Client: Which surface of the target does this nanobody cover?

Consultant: It covers strands and loops of a hexapeptide repeat transferase from Propionibacteriaceae, where acidic side chains lie near a proline-containing loop. All structures and binding effects here are computed, and would need confirming by experiment.

Client: The target sequence is: MSASRALTVARALAWLLPAGAMKNRLLTRLGHRIAPRASVAPNLVWDVDEFVVADGASVLSGNMIRHLGAVELGEDAMLGRFNLVSAHPAYKANYPEPNGLFLGDGAKVLNRHQLDCSAAVHVRSFASVAGHGTTVLTHGVDLGRDAQAAYPVTVGERSFVGARCLLLGGAELPPHSVLAAGSTLLRSRGDERPESLYAGNPAVFRKKVDGAWFHRRHPHTWNLYVPGTGRTIRG

The starting nanobody, numbered sequentially along its chain, is: QLQLVESGGGLVQAGGSMRLSCAASRNVLDYTPGWHRQAPGKQRELVAKIRGLSEHYADSVKGRFTISRDNTKNTVYLQMNSLKVEDTAVYYCAAWGRLALDYYWGQGTQVTVSS

The two are predicted to dock like this:
Amino acid sequence: MSASRALTVARALAWLLPAGAMKNRLLTRLGHRIAPRASVAPNLVWDVDEFVVADGASVLSGNMIRHLGAVELGEDAMLGRFNLVSAHPAYKANYPEPNGLFLGDGAKVLNRHQLDCSAAVHVRSFASVAGHGTTVLTHGVDLGRDAQAAYPVTVGERSFVGARCLLLGGAELPPHSVLAAGSTLLRSRGDERPESLYAGNPAVFRKKVDGAWFHRRHPHTWNLYVPGTGRTIRG
Amino acid sequence: QLQLVESGGGLVQAGGSMRLSCAASRNVLDYTPGWHRQAPGKQRELVAKIRGLSEHYADSVKGRFTISRDNTKNTVYLQMNSLKVEDTAVYYCAAWGRLALDYYWGQGTQVTVSS
């Protein structure tokens, strides 16, 4: 415990450094896996067993990240600013699989979200947890057993989660789909349809969706549509 | 597909030591390897796991068991010291896949601690 505490303190101090190659090398020496072209800004990081940050990925500033088995960002993925990403320490100590936050290539979690990662939260490739104010709650009380339990949450590939949503443990947003802003997504029943809009509390299938955004080859939305003129400004 | 093969089990007297090995068919750097055990009539329980530089142990084995790995040999170890009769169980090597959501088990090795 004392040696582990010293490592935890050393990592926390290193995570406060400004982004740069020296920080990446130091974090790697401290047992993380930070690619040379990753950008990891100052963050409050405590008791995370391993960060894995691929080339082109970024962790922006001001996040509080605590008590996780892993945080993984694929190529060009982004964790934005001022997110709370946490778990109770008992989950990583007792659950065999690593809890934490797992972003696929080109996936994004934007700003000011609250992510309880007591079980894994997966944001698959090119998916986006957009806006702000979304809460993911992977753990809860099993009333029948009088015990806590946690179940993973998955945002499917190329899917979009609008602002101020609630996703409960075991929720699955299928691929190429939208969870409308302000919706509550409950535990999956195994029959979710891809390419669909889900909305409400509880969120239910509303209609099929498509659009150029779902097929983009880069992780960013650079184009600007101007309704007043009908013009799209290419980025 | 990751394959895991345990070895090193057997009979040992209480207070003794034993080292279990788990040979992996490929590099386990991208996995979370661990050891579980199942005593007769009981449910399987996590004994230890390792991720990066972090080690986690069940309370019943803290201070007596040490998990380690040798990435050059694709091997994970469990050093068991000060063994007790209640440590008698089948010990399983397991690994959780980083992005694959795959959970892989070995076949198990018997550890019997006699008084």

Each substitution goes into the incumbent, the best binder so far. Assess whether D30->T damages binding.

Consultant: It does; predicted binding suffers badly. D30, in CDR1, forms a salt bridge with target R33. Neutral threonine cannot supply that charge pairing, which may matter here, though the variant has no reliable pose to inspect.

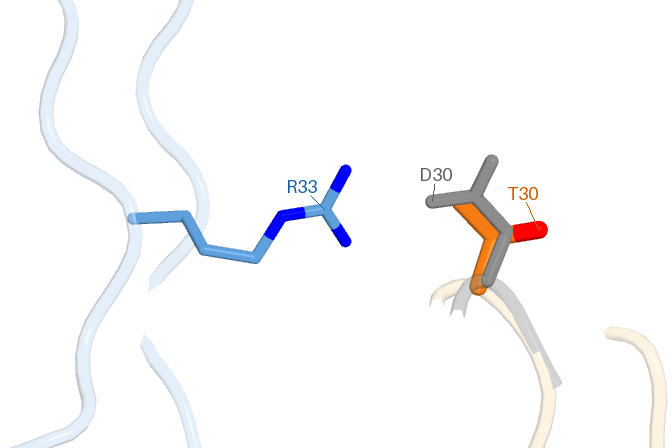
D30->T is overlaid on the earlier pose beside target R33, with the old side chain gray, the new one orange and the target blue. Dashes in these pictures mark polar contacts in a single prediction; the text counts only contacts that most of the models share.

Client: Tell me whether G52->S loses or gains affinity.

Consultant: It loses a great deal of predicted affinity. G52, in CDR2, only grazes target G31, D49 and E50, and with serine no convincing complex emerges. Glycine's small size or backbone freedom may suit the loop in this setting.

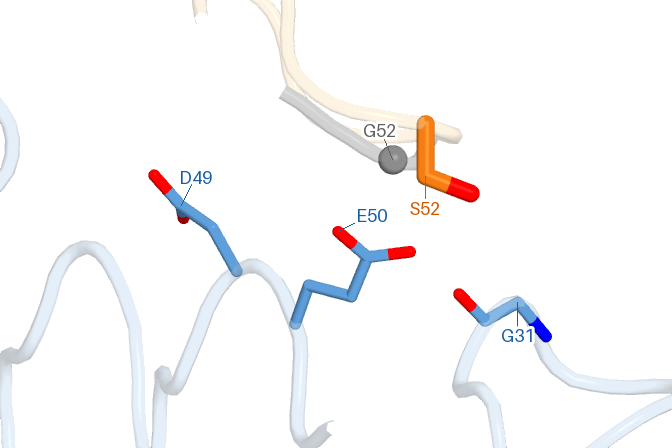
G52->S is overlaid on the earlier pose near target G31, D49 and E50.

Client: How does the variant with S54->A, W96->N and R98->E stack up against the incumbent?

Consultant: Far behind it in the predictions, with no dependable pose. Binder S54 hydrogen-bonds to target D49, while in CDR3, W96 rests against target E97 and P98, and R98 pairs with target E72. The variant removes a hydroxyl, gives up a broad ring and reverses a charge beside an acid. Any of these could contribute.

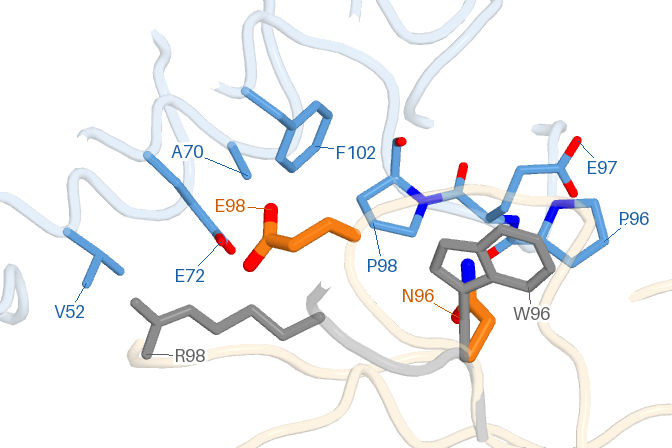
R98->E and W96->N are overlaid on the earlier pose near target E72, E97 and P98.

Client: Does Y31->G enhance binding?

Consultant: Yes, it greatly enhances predicted binding, and this variant becomes the incumbent. Neither residue at this CDR1 position keeps a steady target contact, so the changes appear elsewhere. Binder D30 gains a backbone hydrogen bond to target R33, and binder L99 gains one to target E72 while packing against it. Binder R98 loses its hold on that glutamate, and binder L53 leaves target L7. Glycine may let the loops settle differently.

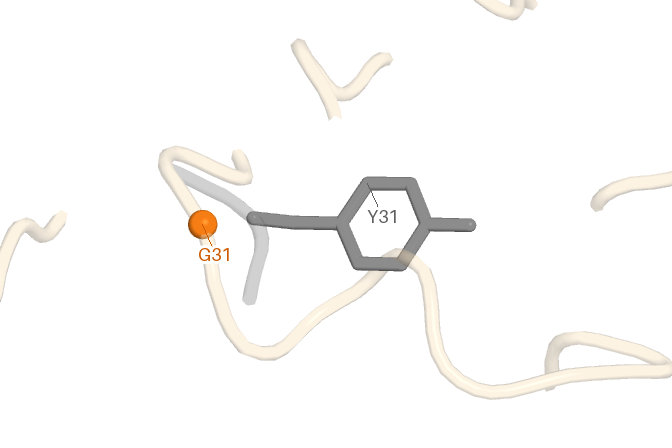
Y31->G is shown with no target residue close enough to draw.

Client: Predict the consequence of G52->S for target engagement in this new background.

Consultant: Probably much weaker engagement. The glycine lightly brushes target D49 and E50, and the serine variant again cannot be placed reliably. Glycine at binder position 31 is not enough to accommodate it.

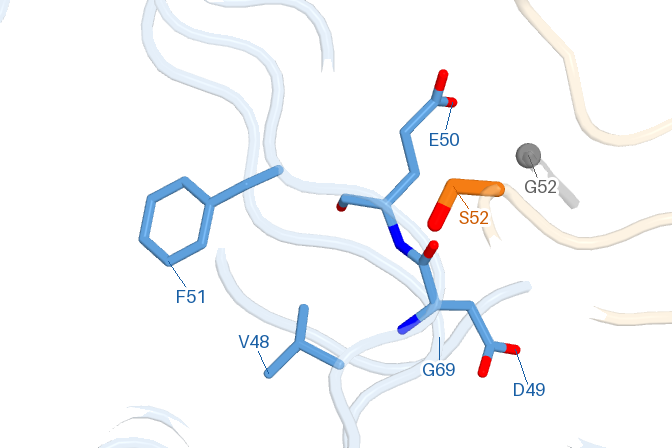
G52->S is overlaid on the earlier pose near target D49, E50 and F51.

Client: Assess whether R51->N, L53->V and H56->R together damage binding.

Consultant: They do; modelled binding suffers severely, and the pose becomes uncertain. Binder R51 forms salt bridges with target E50 and E72, although it lies near the like charge of target R33. Binder L53 touches target G31, and binder H56 hydrogen-bonds to target D49 while resting against target K92 and A93. Losing the salt bridges is a plausible cause, but the three CDR2 changes cannot be separated.

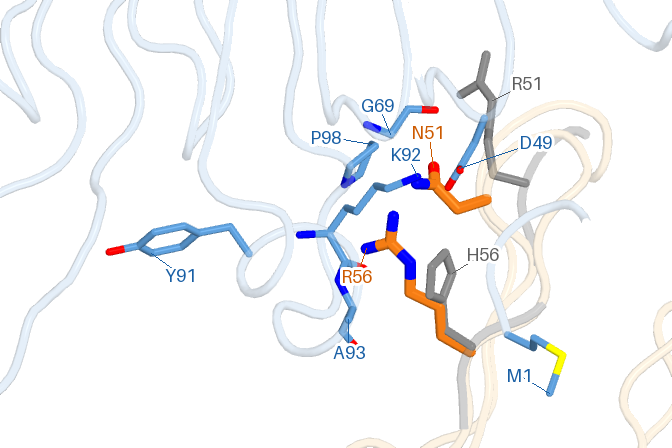
R51->N and H56->R are overlaid on the earlier pose near target D49, K92 and A93.

Client: Does E55->W lose or gain affinity relative to the incumbent?

Consultant: It loses heavily in computed affinity. The backbone of E55, in CDR2, hydrogen-bonds to the backbone of target M1. With tryptophan that bond shifts to target S2, and binder L53 regains target L7. These modest contact changes do not explain so large a loss.

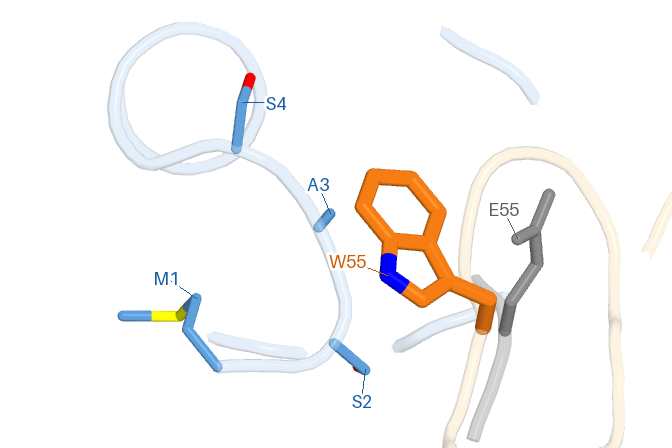
E55->W is shown beside target M1, S2, A3 and S4.

Client: How does L101->I stack up on binding?

Consultant: Ahead of the incumbent in predicted binding, so it is carried forward alongside Y31->G. Leucine at this CDR3 position packs against target R124, whereas isoleucine hardly reaches it. Lighter contact does not itself explain the gain. Branching closer to the backbone may favor a useful loop shape.

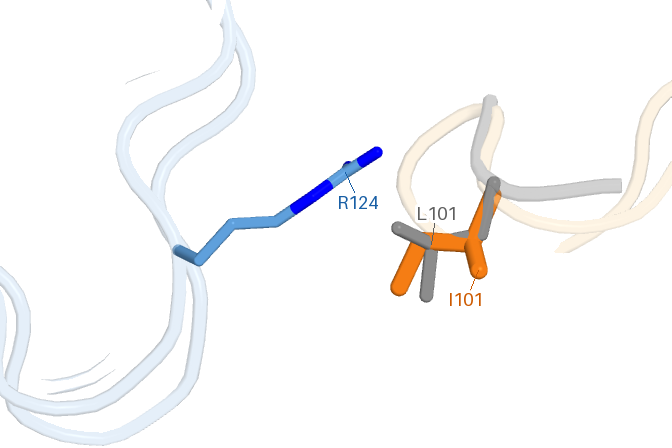
L101->I is shown beside target R124.

Client: Does L99->H enhance binding?

Consultant: No, it reduces predicted binding. Histidine keeps this CDR3 position's backbone hydrogen bond to target E72 and replaces leucine's packing with a side-chain hydrogen bond. Binder K49 and A100 also gain contact with target P96 and P98, respectively, and binder R51 is no longer close to target R33. Those changes look helpful, so perhaps leucine's fit is worth more, or taking histidine out of water costs too much.

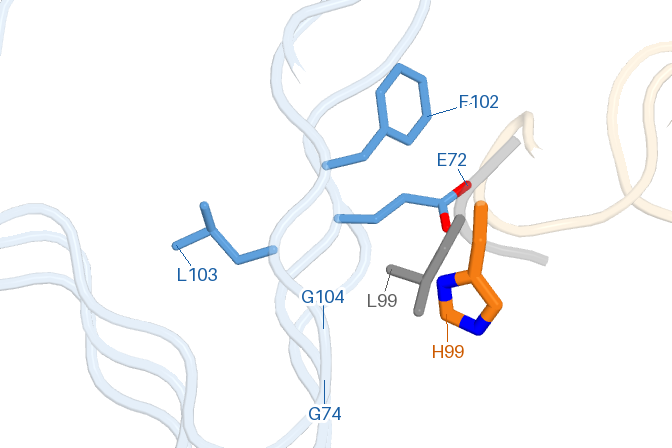
L99->H is shown with target E72, G74 and F102.

Client: Predict the consequence of G52->S, L53->G and Y103->S together.

Consultant: Probably no real change in engagement, so the incumbent stays. Binder S52 now hydrogen-bonds to the backbone of target G31 and packs against target E50. Binder position 53 gives up its contacts with target L7 and G31, and binder position 103, in CDR3, has no steady contact before or after. Serine can therefore fit at 52 in some surroundings.

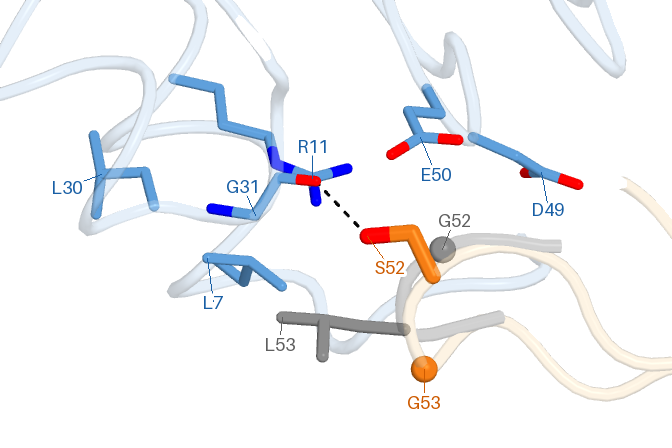
G52->S and L53->G are shown with target L7, G31, D49 and E50.

Client: Assess whether D30->T damages binding in the current incumbent.

Consultant: It doesn't; predicted binding is stable, though aspartate is retained. Threonine loses the salt bridge and packing with target R33 but keeps the backbone hydrogen bond. The starting design lacks that bond, which may explain why the same substitution is so costly there.

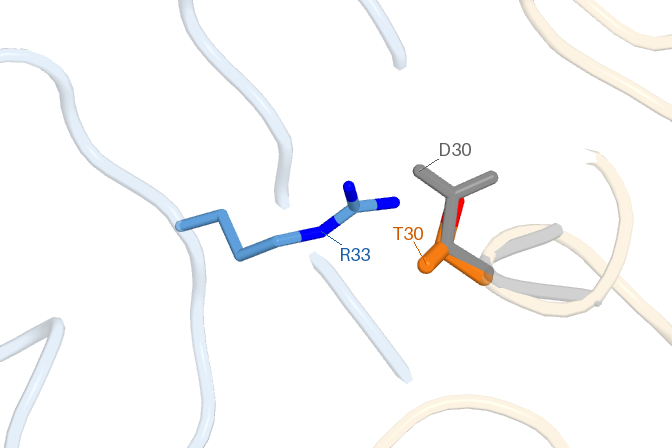
D30->T is shown beside target R33.

Client: Tell me whether W96->Y loses or gains affinity.

Consultant: Neither gain nor loss is expected, and tryptophan stays. Both rings lie against target E97 and P98. Flat aromatic faces often pack well on proline, and tyrosine seems to provide enough surface.

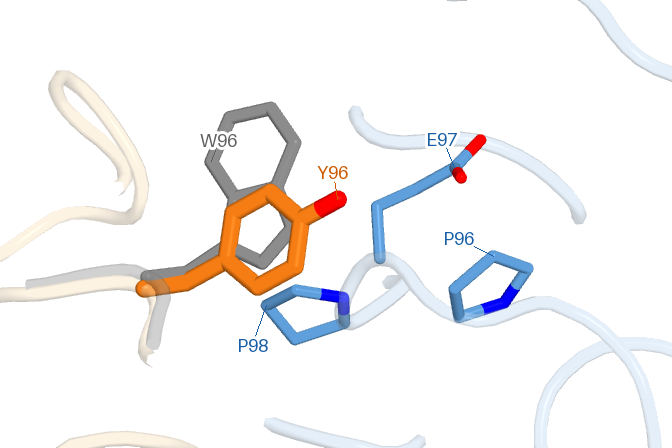
W96->Y is shown with target P96, E97 and P98.

Client: How does S54->R compare with the incumbent?

Consultant: Roughly level in modelled binding, and it is not adopted. Arginine still touches target D49 but loses serine's hydrogen bond to it. No salt bridge appears, so placing a positive charge near an acid does not guarantee a useful pairing.

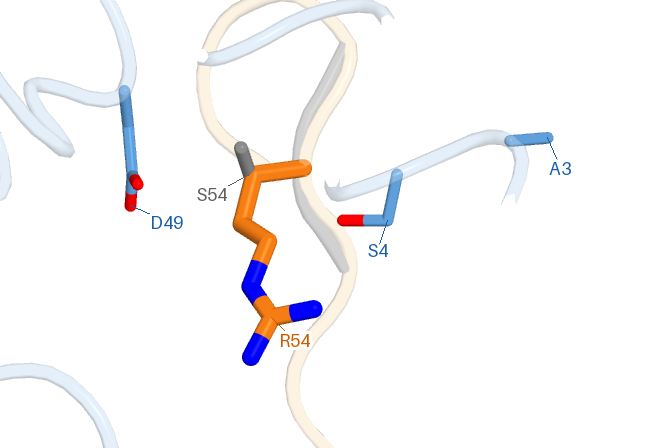
S54->R is shown with target A3, S4 and D49.

Client: Does the variant with P33->A, G52->S and Y103->V enhance binding?

Consultant: Yes, it enhances predicted binding, and all three substitutions enter the incumbent. Where glycine only skims the surface, binder S52 hydrogen-bonds to the backbone of target G31 and packs against target E50. Binder positions 33, in CDR1, and 103 have no steady contact before or after, but might influence loop shape. Both variants that accommodate S52 also replace binder Y103, which is suggestive, yet no single substitution can take the credit.

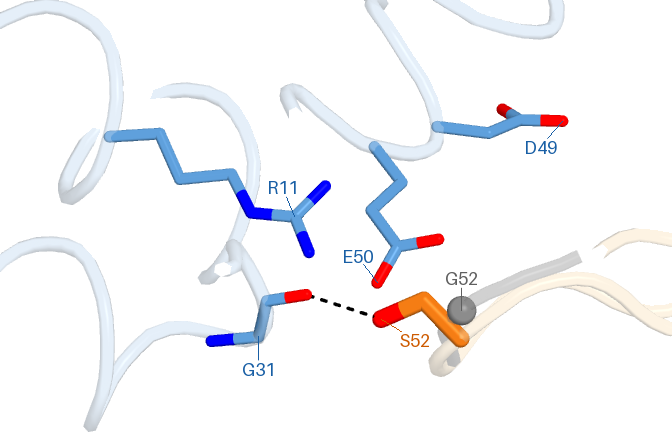
G52->S is shown with target R11, G31, D49 and E50.

Client: Predict the consequence of K49->M, R98->N and L99->K for engagement.

Consultant: Probably far weaker engagement, with no trustworthy pose. Binder K49, in CDR2, donates hydrogen bonds to the backbone of target K92 and Y95, which methionine's side chain cannot do. Binder R98 now pairs with target D105, and asparagine lacks the charge for that. Lysine replaces the leucine lying against target E72. Which change matters most is unresolved.

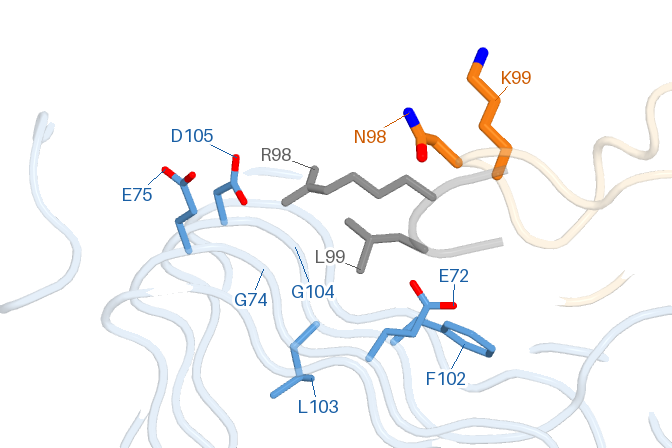
L99->K and R98->N are overlaid on the earlier pose near target E72, F102 and D105.

Client: Assess whether S54->A alone damages binding.

Consultant: It doesn't; computed binding holds steady, and the incumbent keeps serine. Alanine still packs against target D49 without the hydrogen bond. Together with the arginine result, this suggests that the bond contributes little in these backgrounds.

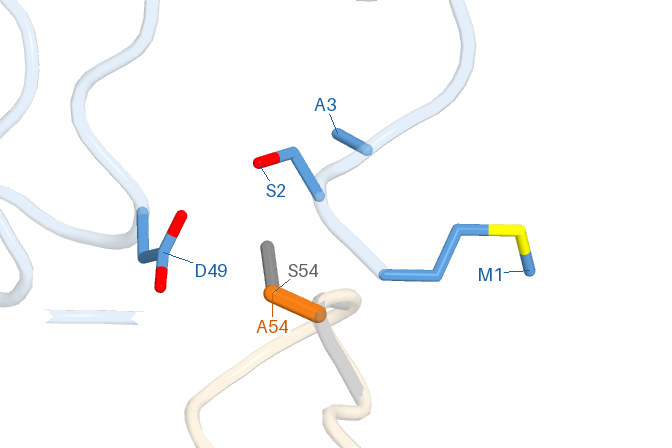
S54->A is shown with target M1, S2, A3 and D49.

Client: Does L99->V lose or gain affinity?

Consultant: It loses predicted affinity sharply, and no credible pose remains. Leucine packs against target E72 while its backbone hydrogen-bonds to the same residue. Valine is also hydrophobic, but shorter and branched nearer the backbone, so it may disturb both contacts. Since histidine also falls behind, leucine's particular shape seems important.

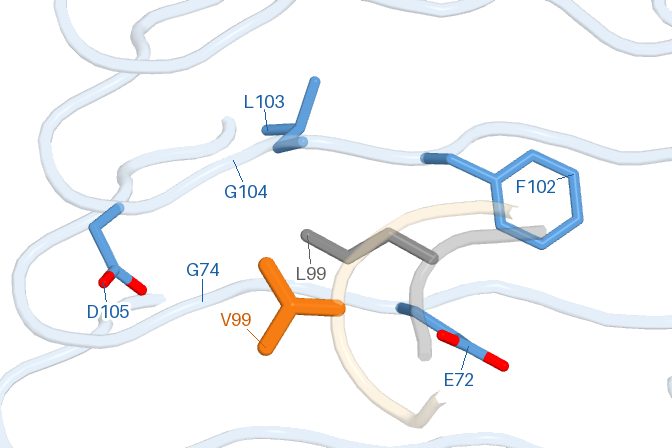
L99->V is overlaid on the earlier pose near target E72, G74 and F102.

Client: Which design is best overall?

Consultant: The one carrying Y31->G, P33->A, G52->S, L101->I and Y103->V. Its predicted binding is far better than the starting design's, and its interface is modelled with confidence.

Its sequence is: QLQLVESGGGLVQAGGSMRLSCAASRNVLDGTAGWHRQAPGKQRELVAKIRSLSEHYADSVKGRFTISRDNTKNTVYLQMNSLKVEDTAVYYCAAWGRLAIDVYWGQGTQVTVSS

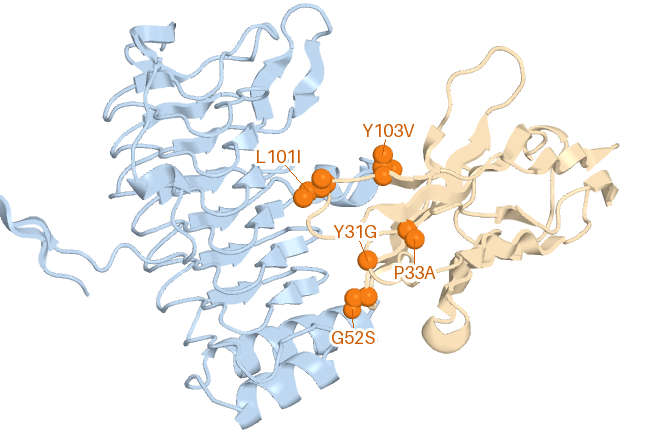
The whole final complex shows the target in pale blue and the binder in pale orange, with side chains that differ from the start as orange spheres.

Client: What does this target want from a binder?

Consultant: The predictions favor positive charges and hydrogen-bond donors in CDR2: R51 for target E50 and E72, H56 for target D49, and K49 for the backbone of target K92 and Y95. In CDR3 they favor R98 near target D105. Support for those four comes from contacts and grouped substitutions only. Single substitutions support leucine at binder position 99 against target E72, and either tryptophan or tyrosine at 96 against the target's proline loop.

They also favor glycine at binder position 31 and isoleucine at 101, possibly through loop shape. Binder S52 is favored together with A33 and V103. Position 54 tolerates quite different side chains, and the charge at 30 seems dispensable once its backbone bonds to target R33.

The changes to avoid, on these predictions, are histidine or valine at binder position 99, tryptophan at 55, serine at 52 without accompanying changes, and stripping several charged or packing contacts at once.